The target is a secretion system C-terminal sorting domain-containing protein from the bacterial candidate phyla, or possibly one domain of it. Its site combines strands and loops that carry aromatic, polar and charged side chains. The binder is an antibody Fv.

Target sequence: MLVPVGREIVLMFNEASPSLTLRVYDPSGRQVDELHVPQTGGTVSWGEGYGAGVYFIRIEGDASATTQKVILIH

Starting design: VH: QVQLKESGPGLVAPSQSLSITCTVSGFSLSSQVVHWVRQPPGKGLEWLGMMLRSGRASYNSALKSRLSISKDNSKSQVFLKMNSLQTDDTAMYYCASDVITDGTTLEYWGQGTSVTVSS VL: DIVMTQSPSSLAMSVGQKVTMNCKSSQSLYESAFDNDLLAWYQQKPGQSPKLLIYFASTRVSGVPDRFIGSGSGTDFTLTISSVEAEDLADYFCQQYYSTTYTFGGGTKVEIK

This is the structural model for those sequences.
């Protein structure tokens, strides 16, 4: 899969998705942010105030979780 | 250099509220996460929660109903509040932070502040 | 919550001996995105605050002596002190940071004979 790269990271969720928790991690595996996506879906933007570099976003639903590598640039 | 220092009341009566302040220097609270951890005398460590860079907080699920964590970036302070204290809340209370410099992971802890809950 | 179980609860060793302590988690701490286990080891000397020794199960923090060796994966982890020194008298705690609520093991007390 493509690695999202940008001045901000934009994630899109459809309306049928369950309520999700996004946990943002630095490269050492420590959590640096947490965001919540309502069941209605939509877009979530992340990255303002964070330094350029590699981050990982764990997307947690009811029964499963996936983690996405992302790259912030400035 | 990075420093964290906790300041609390020392002695608190049961059923009262605890307020502890963590004062930080050497980094901005907008750039780092600060954790709260406690340790009852002679016992192990218990994670209480964290203040995320964004100003959101995450809490120990067993204590969430009694805890509030907040910060004031301009004063370089993080606050822990715990309601409805009981004697088993007697512990050393610590704040700690990760500071990442040039790809190196470092972690700093305050010296702790002792809180005794007793009538 | 992920339960962390340490053994032994205490041990005593002479200077120069190898110290081995174990940590088990109630579920896997492996995170494929990092290709690492999200497990840390802390040292707490008497009267002091905890000090991070190891993260990612086996990565030493800068400045931590080479005699401290973290190993293991999944649910079973080990901290080894290859040749213990008098200054290593401390309690040692494992901690998972895989998911909140973060949890510590009960600790292993290391005494020097």
């Amino acid at each position: 899969m493509l690695v999202p790269v940008g001045r901000e990271i934009v994630l899109m969720f459809n309306e049928a998705s369950p309520s999700l928790t996004l946990r943002v991690y630095d490269p050492s595996g420590r959590q640096v942010d947490e965001l919540h996506v309502p069941q209605t879906g939509g877009t979530v933007s992340w990255g303002e105030g964070y330094g350029a570099g590699v981050y990982f976003i764990r997307i947690e639903g009811d029964a499963s979780a996936t983690t996405q590598k992302v790259i912030l640039i400035h | 250099q990075v420093q964290l220092k906790e300041s609390g009341p020392g002695l608190v009566a049961p059923s009262q509220s605890l307020s502890i302040t963590c004062t930080v220097s050497g980094f901005s609270l907008s750039s780092q996460v600060v954790h709260w951890v406690r340790q009852p005398p002679g016992k192990g460590l218990e994670w209480l929660g964290m203040m995320l860079r964004s100003g959101r907080a995450s809490y120990n699920s067993a204590l969430k109903s009694r805890l509030s964590i907040s910060k004031d970036n301009s004063k370089s302070q993080v606050f822990l509040k715990m309601n409805s204290l009981q004697t088993d809340d007697t512990a050393m209370y610590y704040c700690a932070s990760d500071v990442i410099t040039d790809g190196t992971t470092l972690e700093y802890w305050g010296q702790g502040t002792s809180v005794t809950v007793s009538s | 919550d992920i339960v962390m179980t340490q053994s032994p609860s205490s041990l005593a060793m002479s200077v120069g001996q190898k110290v081995t302590m174990n940590c088990k988690s109630s579920q896997s701490l492996y995170e494929s995105a990092f290709d690492n286990d999200l497990l840390a080891w802390y040292q707490q000397k008497p009267g002091q605050s905890p000090k991070l020794l190891i993260y990612f199960a086996s990565t030493r923090v800068s400045g931590v002596p080479d005699r401290f060796i973290g190993s293991g994966s999944g649910t079973d982890f080990t901290l080894t002190i290859s040749s213990v020194e008098a200054e290593d008298l401390a309690d040692y705690f494992c901690q998972q940071y895989y998911s909140t609520t973060y949890t510590f093991g009960g600790g292993t007390k290391v005494e020097i004979k």

Every structure and every effect on binding described here is computed, not measured. Numbering runs sequentially along each chain rather than following an antibody scheme. Binder residues are marked VH or VL, and unmarked residues belong to the target. Each round starts from, and is compared with, the best design so far, called the incumbent.

Round 1 makes the substitution VH p.Asp98Gly in CDR-H3, and computed binding goes down sharply. The aspartate lies against the target's Arg30 and forms a salt bridge with it. With glycine, the complex cannot be modelled reliably. Losing both charge and side-chain contact is a plausible cause, as is a more flexible loop. The starting design remains the incumbent.

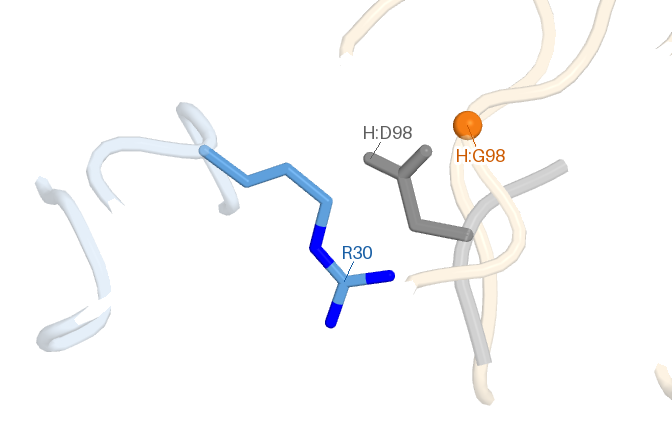
VH p.Asp98Gly beside Arg30, with the old side chain in gray, the new residue in orange and the target in blue. In every panel, a dashed line is a polar contact in that particular model; only those that persist from model to model count as bonds in the text.

Round 2 tries VH p.Arg53Ser in CDR-H2, which leaves computed binding about level. Arginine rests on Tyr50. Serine instead hydrogen-bonds to Tyr50 and the Val32 backbone, while VH Ser31 comes against Tyr50. These contacts seem only to replace what is lost, and arginine stays.

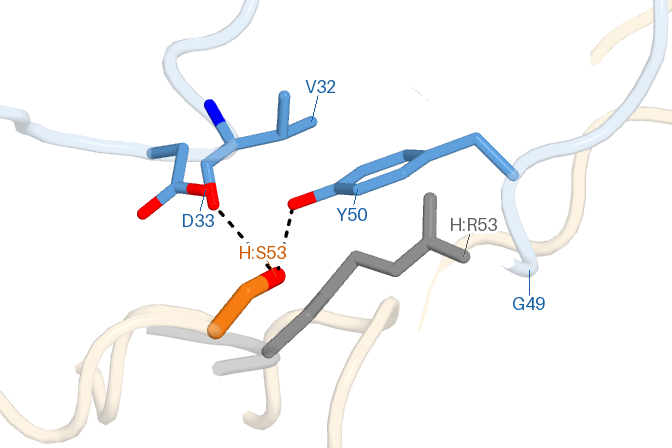
VH p.Arg53Ser with Val32, Asp33, Gly49 and Tyr50.

Round 3 pairs VH p.Leu52Phe in CDR-H2 with VL p.Tyr98Phe in CDR-L3, and is predicted to stabilize the complex. Leucine meets only Asp33, whereas VH Phe52 lies along Gln31, Val32, Asp33 and Glu34, a stretch that a broad ring may cover better. VL Phe98 makes a backbone hydrogen bond to Arg58, where tyrosine has no consistent contact. VH Arg56 also gains a salt bridge with Asp33, although VH Val33, VH Ile100 and VL Tyr97 lose packing. This round cannot divide the credit, and both substitutions are carried forward.

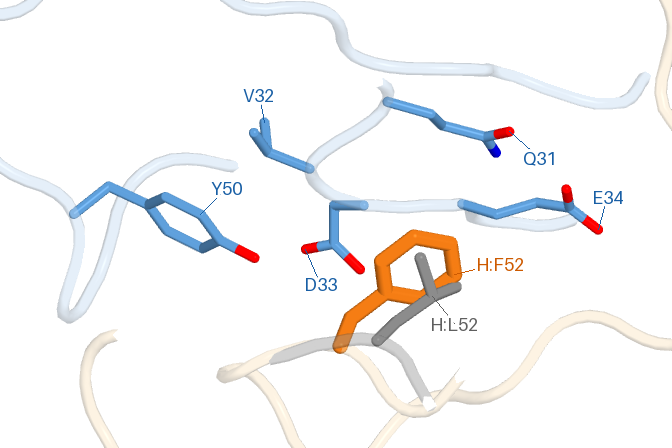
VH p.Leu52Phe with the stretch from Gln31 to Glu34, and Tyr50.

In round 4, VL p.Leu38Phe in CDR-L1 sends computed binding up. Leucine only grazes Arg58, but phenylalanine settles against Tyr25, and VL Thr100 gains a hydrogen bond to Glu60. The larger side chain probably helps by reaching an aromatic partner that leucine misses. This design becomes the incumbent.

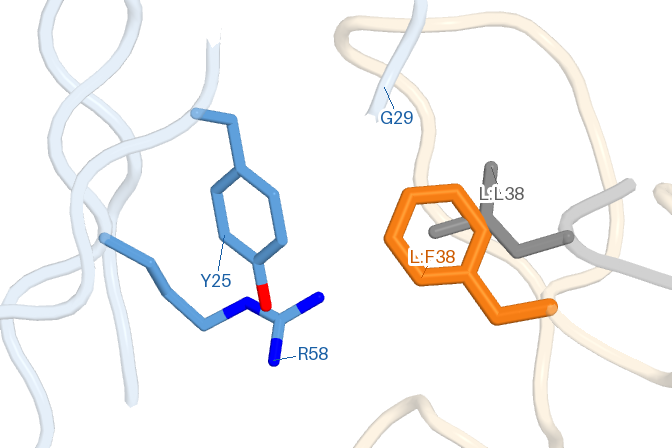
VL p.Leu38Phe with Tyr25, Gly29 and Arg58.

Round 5, VL p.Phe34Glu in CDR-L1, is predicted to destabilize the complex severely. The phenylalanine covers Phe56 and the whole run from Tyr25 to Gly29, while glutamate reaches only Ser28. The binder shifts on the target, and VL Glu31 loses its bonds to Arg58 and Thr67. A carboxylate is costly to pull out of water and likely suits this ring-rich patch poorly. New polar contacts with Arg23 and Arg30 do not compensate, and the substitution is dropped.

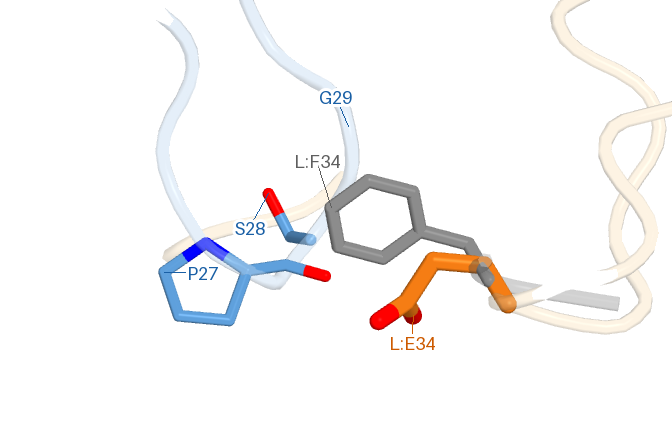
VL p.Phe34Glu near Pro27, Ser28 and Gly29, with the old binder laid onto the new pose.

With VL p.Phe98Ser in round 6, computed binding hardly moves. Serine gives up the ring's packing against Arg58 but keeps the backbone hydrogen bond to it, and adds hydrogen bonds to Arg58 and Arg23. Main-chain bonding needs no ring, which may explain the tolerance. The incumbent keeps phenylalanine.

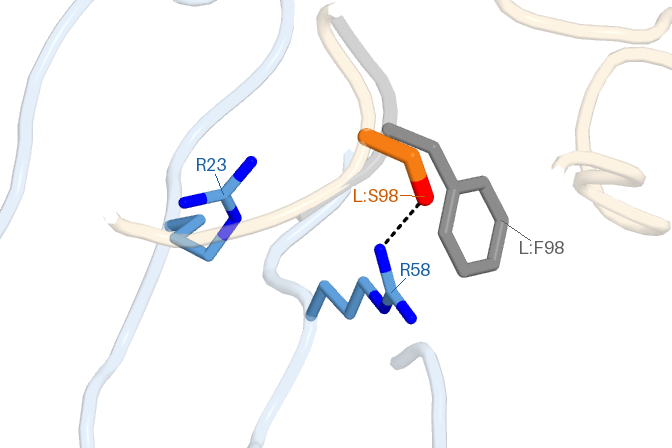
VL p.Phe98Ser with Arg23 and Arg58.

Round 7 introduces VH p.Phe52Gln, and computed binding goes far down. The ring spans Gln31 to Glu34, but the glutamine variant yields no dependable structure to compare. Since both leucine and phenylalanine support a modelled complex, this position appears to need nonpolar bulk, even though its target neighbours are mostly polar. Phenylalanine is retained.

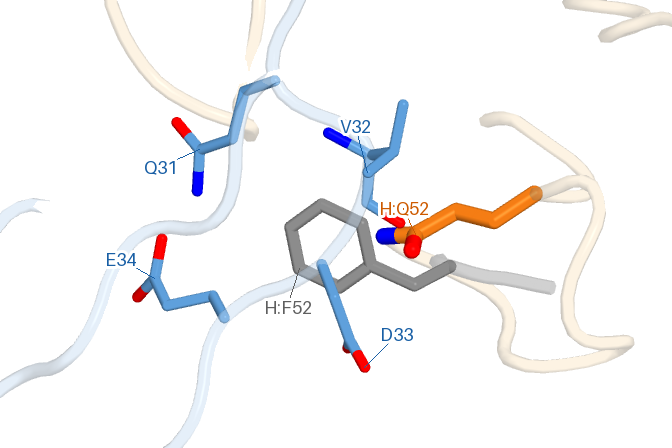
VH p.Phe52Gln with Gln31, Val32, Asp33 and Glu34.

In round 8, VL p.Tyr102Ser in CDR-L3 is predicted to destabilize the complex. Tyrosine hydrogen-bonds to Gln31, while serine makes no lasting contact. Both carry a hydroxyl, so the likely difference is reach. A new hydrogen bond from VH Arg56 to the Glu34 backbone does not offset the loss, and tyrosine stays.

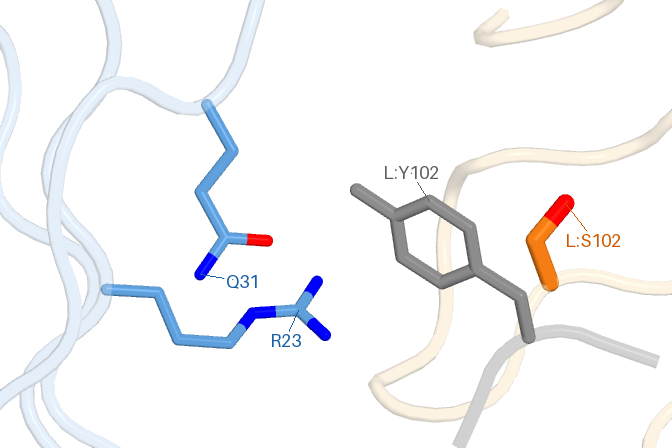
VL p.Tyr102Ser with Arg23 and Gln31.

Round 9 tests VL p.Phe34Ile. Computed binding goes down, though less than with glutamate. Isoleucine holds on to Gly29 and Phe56 but lets go of Tyr25 through Ser28. Hydrophobicity alone therefore seems insufficient: a compact, branched side chain cannot cover as much of this surface as a flat ring. The incumbent stands.

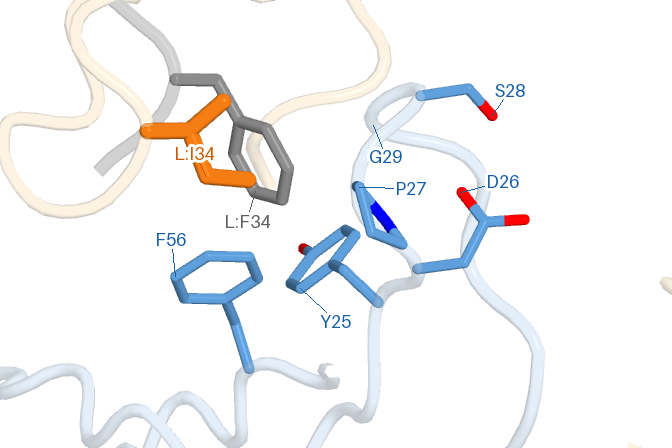
VL p.Phe34Ile with Tyr25 through Gly29, and Phe56.

Round 10 brings VL p.Tyr97Asn in CDR-L3, with no appreciable predicted effect. In the incumbent this tyrosine merely brushes Arg23 and Tyr25, and asparagine finds no regular partner. There is apparently little to lose here, and the substitution is not kept.

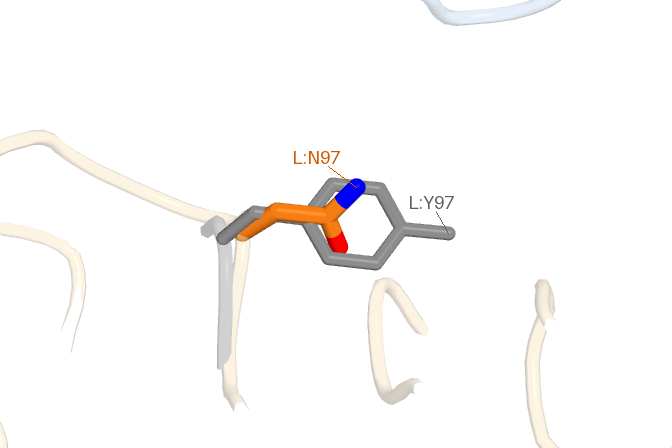
VL p.Tyr97Asn, with no target residue close enough to draw.

Round 11 places VL p.Glu31Tyr in CDR-L1, and computed binding goes up. Glutamate forms a salt bridge with Arg58 and a hydrogen bond to Thr67. Tyrosine gives up the charge pair, still hydrogen-bonds to Thr67, and lies against Tyr25, Arg58 and Thr67. Surface salt bridges compete with water, so the added packing plausibly outweighs this one. The substitution joins the incumbent.

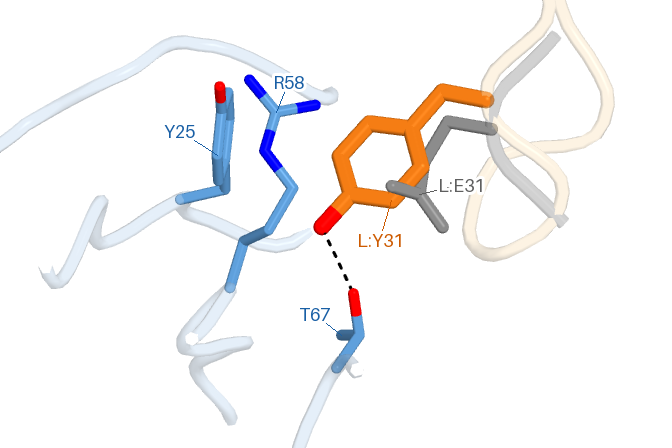
VL p.Glu31Tyr with Tyr25, Arg58 and Thr67.

Round 12 combines VH p.Arg53Tyr with VH p.Thr101Gly in CDR-H3, and computed binding is essentially unchanged. Tyrosine keeps the contact with Tyr50 and trades arginine's hydrogen bond to the Gly49 backbone for one to Arg30, plus packing against Val32. VH position 101 only skims the target as either residue. The exchange looks even, and neither substitution is adopted.

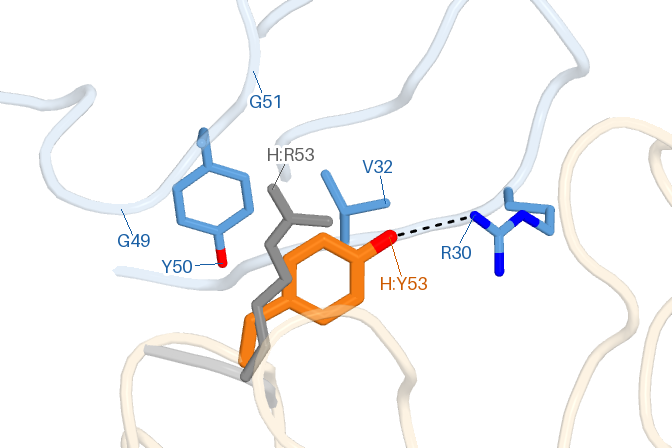
VH p.Arg53Tyr with Arg30, Val32, Gly49 and Tyr50.

In round 13, VH p.Val33Asn in CDR-H1 and VH p.Val99Thr in CDR-H3 are together predicted to be neutral. Asparagine turns a faint contact with Gln31 into a hydrogen bond to its backbone. Threonine just reaches Arg30, where valine has no consistent contact, and VL Phe34 loses Ser28. The new bond may only repay the cost of shedding water. Both valines remain.

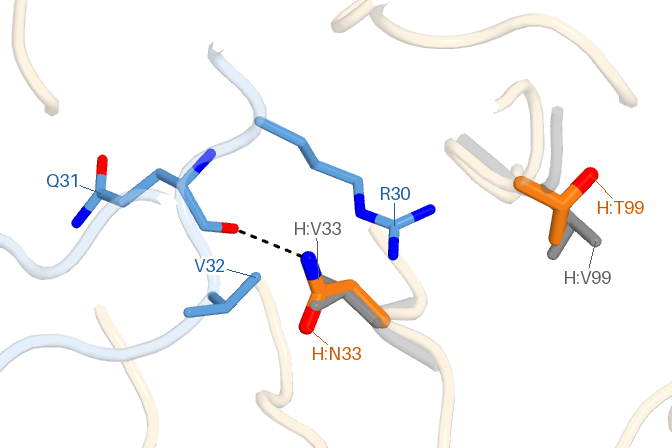
VH p.Val33Asn and VH p.Val99Thr with Arg30, Gln31 and Val32.

Round 14 joins VH p.Ile100Ser in CDR-H3 to the reversion VL p.Phe98Tyr, and computed binding holds steady. Isoleucine grazes Arg30, while serine makes a backbone hydrogen bond to it. VL Tyr98 reproduces phenylalanine's packing against Arg58 and its backbone hydrogen bonds to Tyr25 and Arg58, so the hydroxyl seems to add little. The pair is set aside.

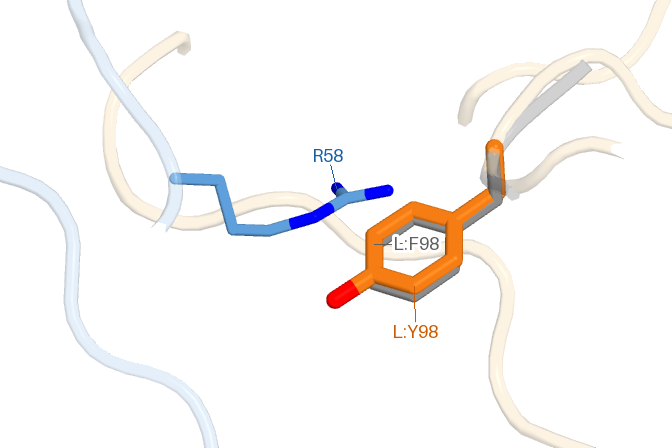
VL p.Phe98Tyr beside Arg58.

Round 15 takes VH p.Arg53Tyr together with VL p.Phe98Tyr, and the predicted stability of the complex is much the same. VH Tyr53 rests on Val32 and Tyr50 without arginine's bond to Gly49, VL Tyr98 preserves the existing contacts, and VH Asp98 loses its packing against Arg30. Gains and losses may cancel, and the incumbent is unchanged.

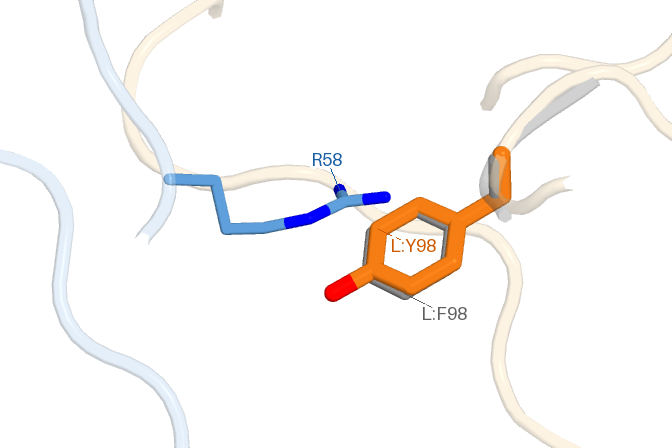
VL p.Phe98Tyr and the target's Arg58.

In round 16, VH p.Arg53Gly and VL p.Phe34Trp are jointly predicted to destabilize the complex. Glycine loses the Gly49 hydrogen bond and most of the contact with Tyr50. Tryptophan covers the same residues as phenylalanine and adds hydrogen bonds to the backbone of Asp26 and Pro27, but VL Ala33 comes away from Thr67. Either the missing side chain or the bulkier ring could be responsible, since neither is tested alone. Both are discarded.

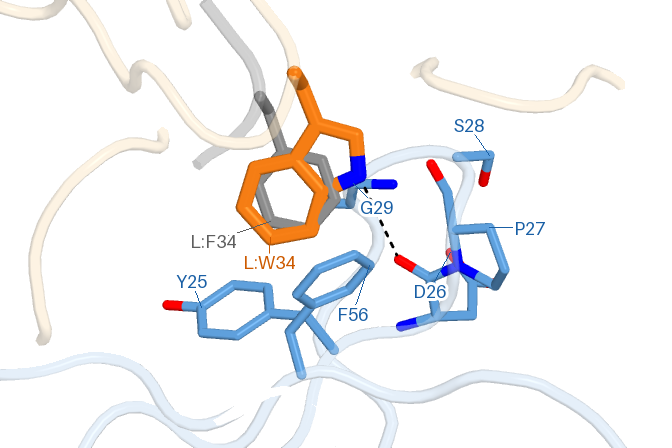
VL p.Phe34Trp with Tyr25 through Gly29, and Phe56.

Round 17 couples VH p.Val33Asn with VL p.Phe98Tyr, leaving computed binding about where it is. Asparagine again bonds to the backbone of Gln31, a residue valine only brushes, and tyrosine adds a hydrogen bond to Arg58 to the contacts phenylalanine makes. These bonds may be worth little more than bonds to water, and neither substitution is carried forward.

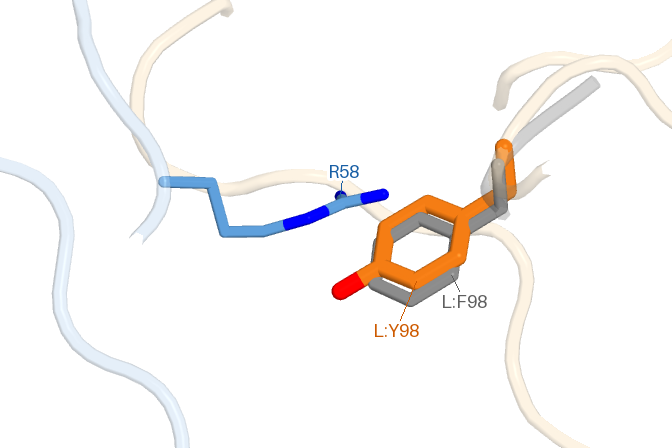
VL p.Phe98Tyr shown with Arg58.

The best design overall is the incumbent from round 11, which carries VH p.Leu52Phe, VL p.Glu31Tyr, VL p.Leu38Phe and VL p.Tyr98Phe. Its computed binding is far above that of the starting design, and its interface is predicted with confidence.

Final design: VH: QVQLKESGPGLVAPSQSLSITCTVSGFSLSSQVVHWVRQPPGKGLEWLGMMFRSGRASYNSALKSRLSISKDNSKSQVFLKMNSLQTDDTAMYYCASDVITDGTTLEYWGQGTSVTVSS VL: DIVMTQSPSSLAMSVGQKVTMNCKSSQSLYYSAFDNDFLAWYQQKPGQSPKLLIYFASTRVSGVPDRFIGSGSGTDFTLTISSVEAEDLADYFCQQYFSTTYTFGGGTKVEIK

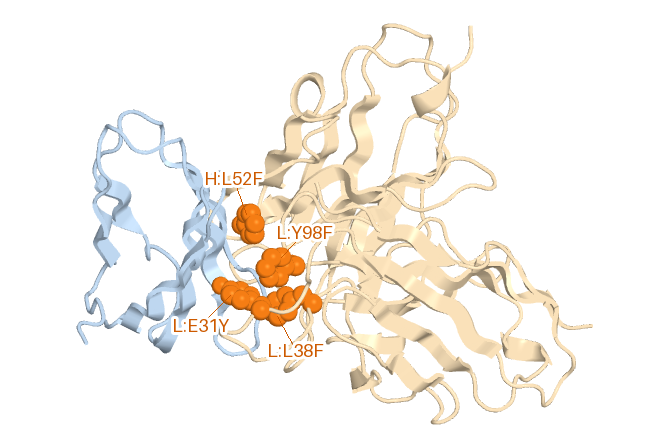
The final complex, with the target in pale blue, the binder in pale orange and the side chains that differ from the start as orange spheres.

Against this target, the predictions favor aromatic coverage in two places. In CDR-L1, VL Tyr31, VL Phe34 and VL Phe38 gather around Tyr25 and between them reach Phe56, Arg58, Thr67 and the loop from Pro27 to Gly29. In CDR-H2, VH Phe52 lies along Gln31 to Glu34, supported by polar contacts from VH Ser54 and VH Arg56 to Asp33. The predictions also favor keeping VH Asp98 against Arg30, although its starting salt bridge is absent from the final model, and keeping the long reach of VL Tyr102 to Gln31.

Other positions look more permissive. VL position 98 bonds through its backbone and accepts phenylalanine, tyrosine or serine, while VH position 53 accepts arginine, serine or tyrosine, each of which engages Tyr50. The predictions argue against glutamate or isoleucine at VL position 34, glutamine at VH position 52, glycine at VH position 98, serine at VL position 102, and the pairing of VH Gly53 with VL Trp34. Extra hydrogen bonds alone bring little computed gain, whereas every predicted improvement includes a new ring laid against the target.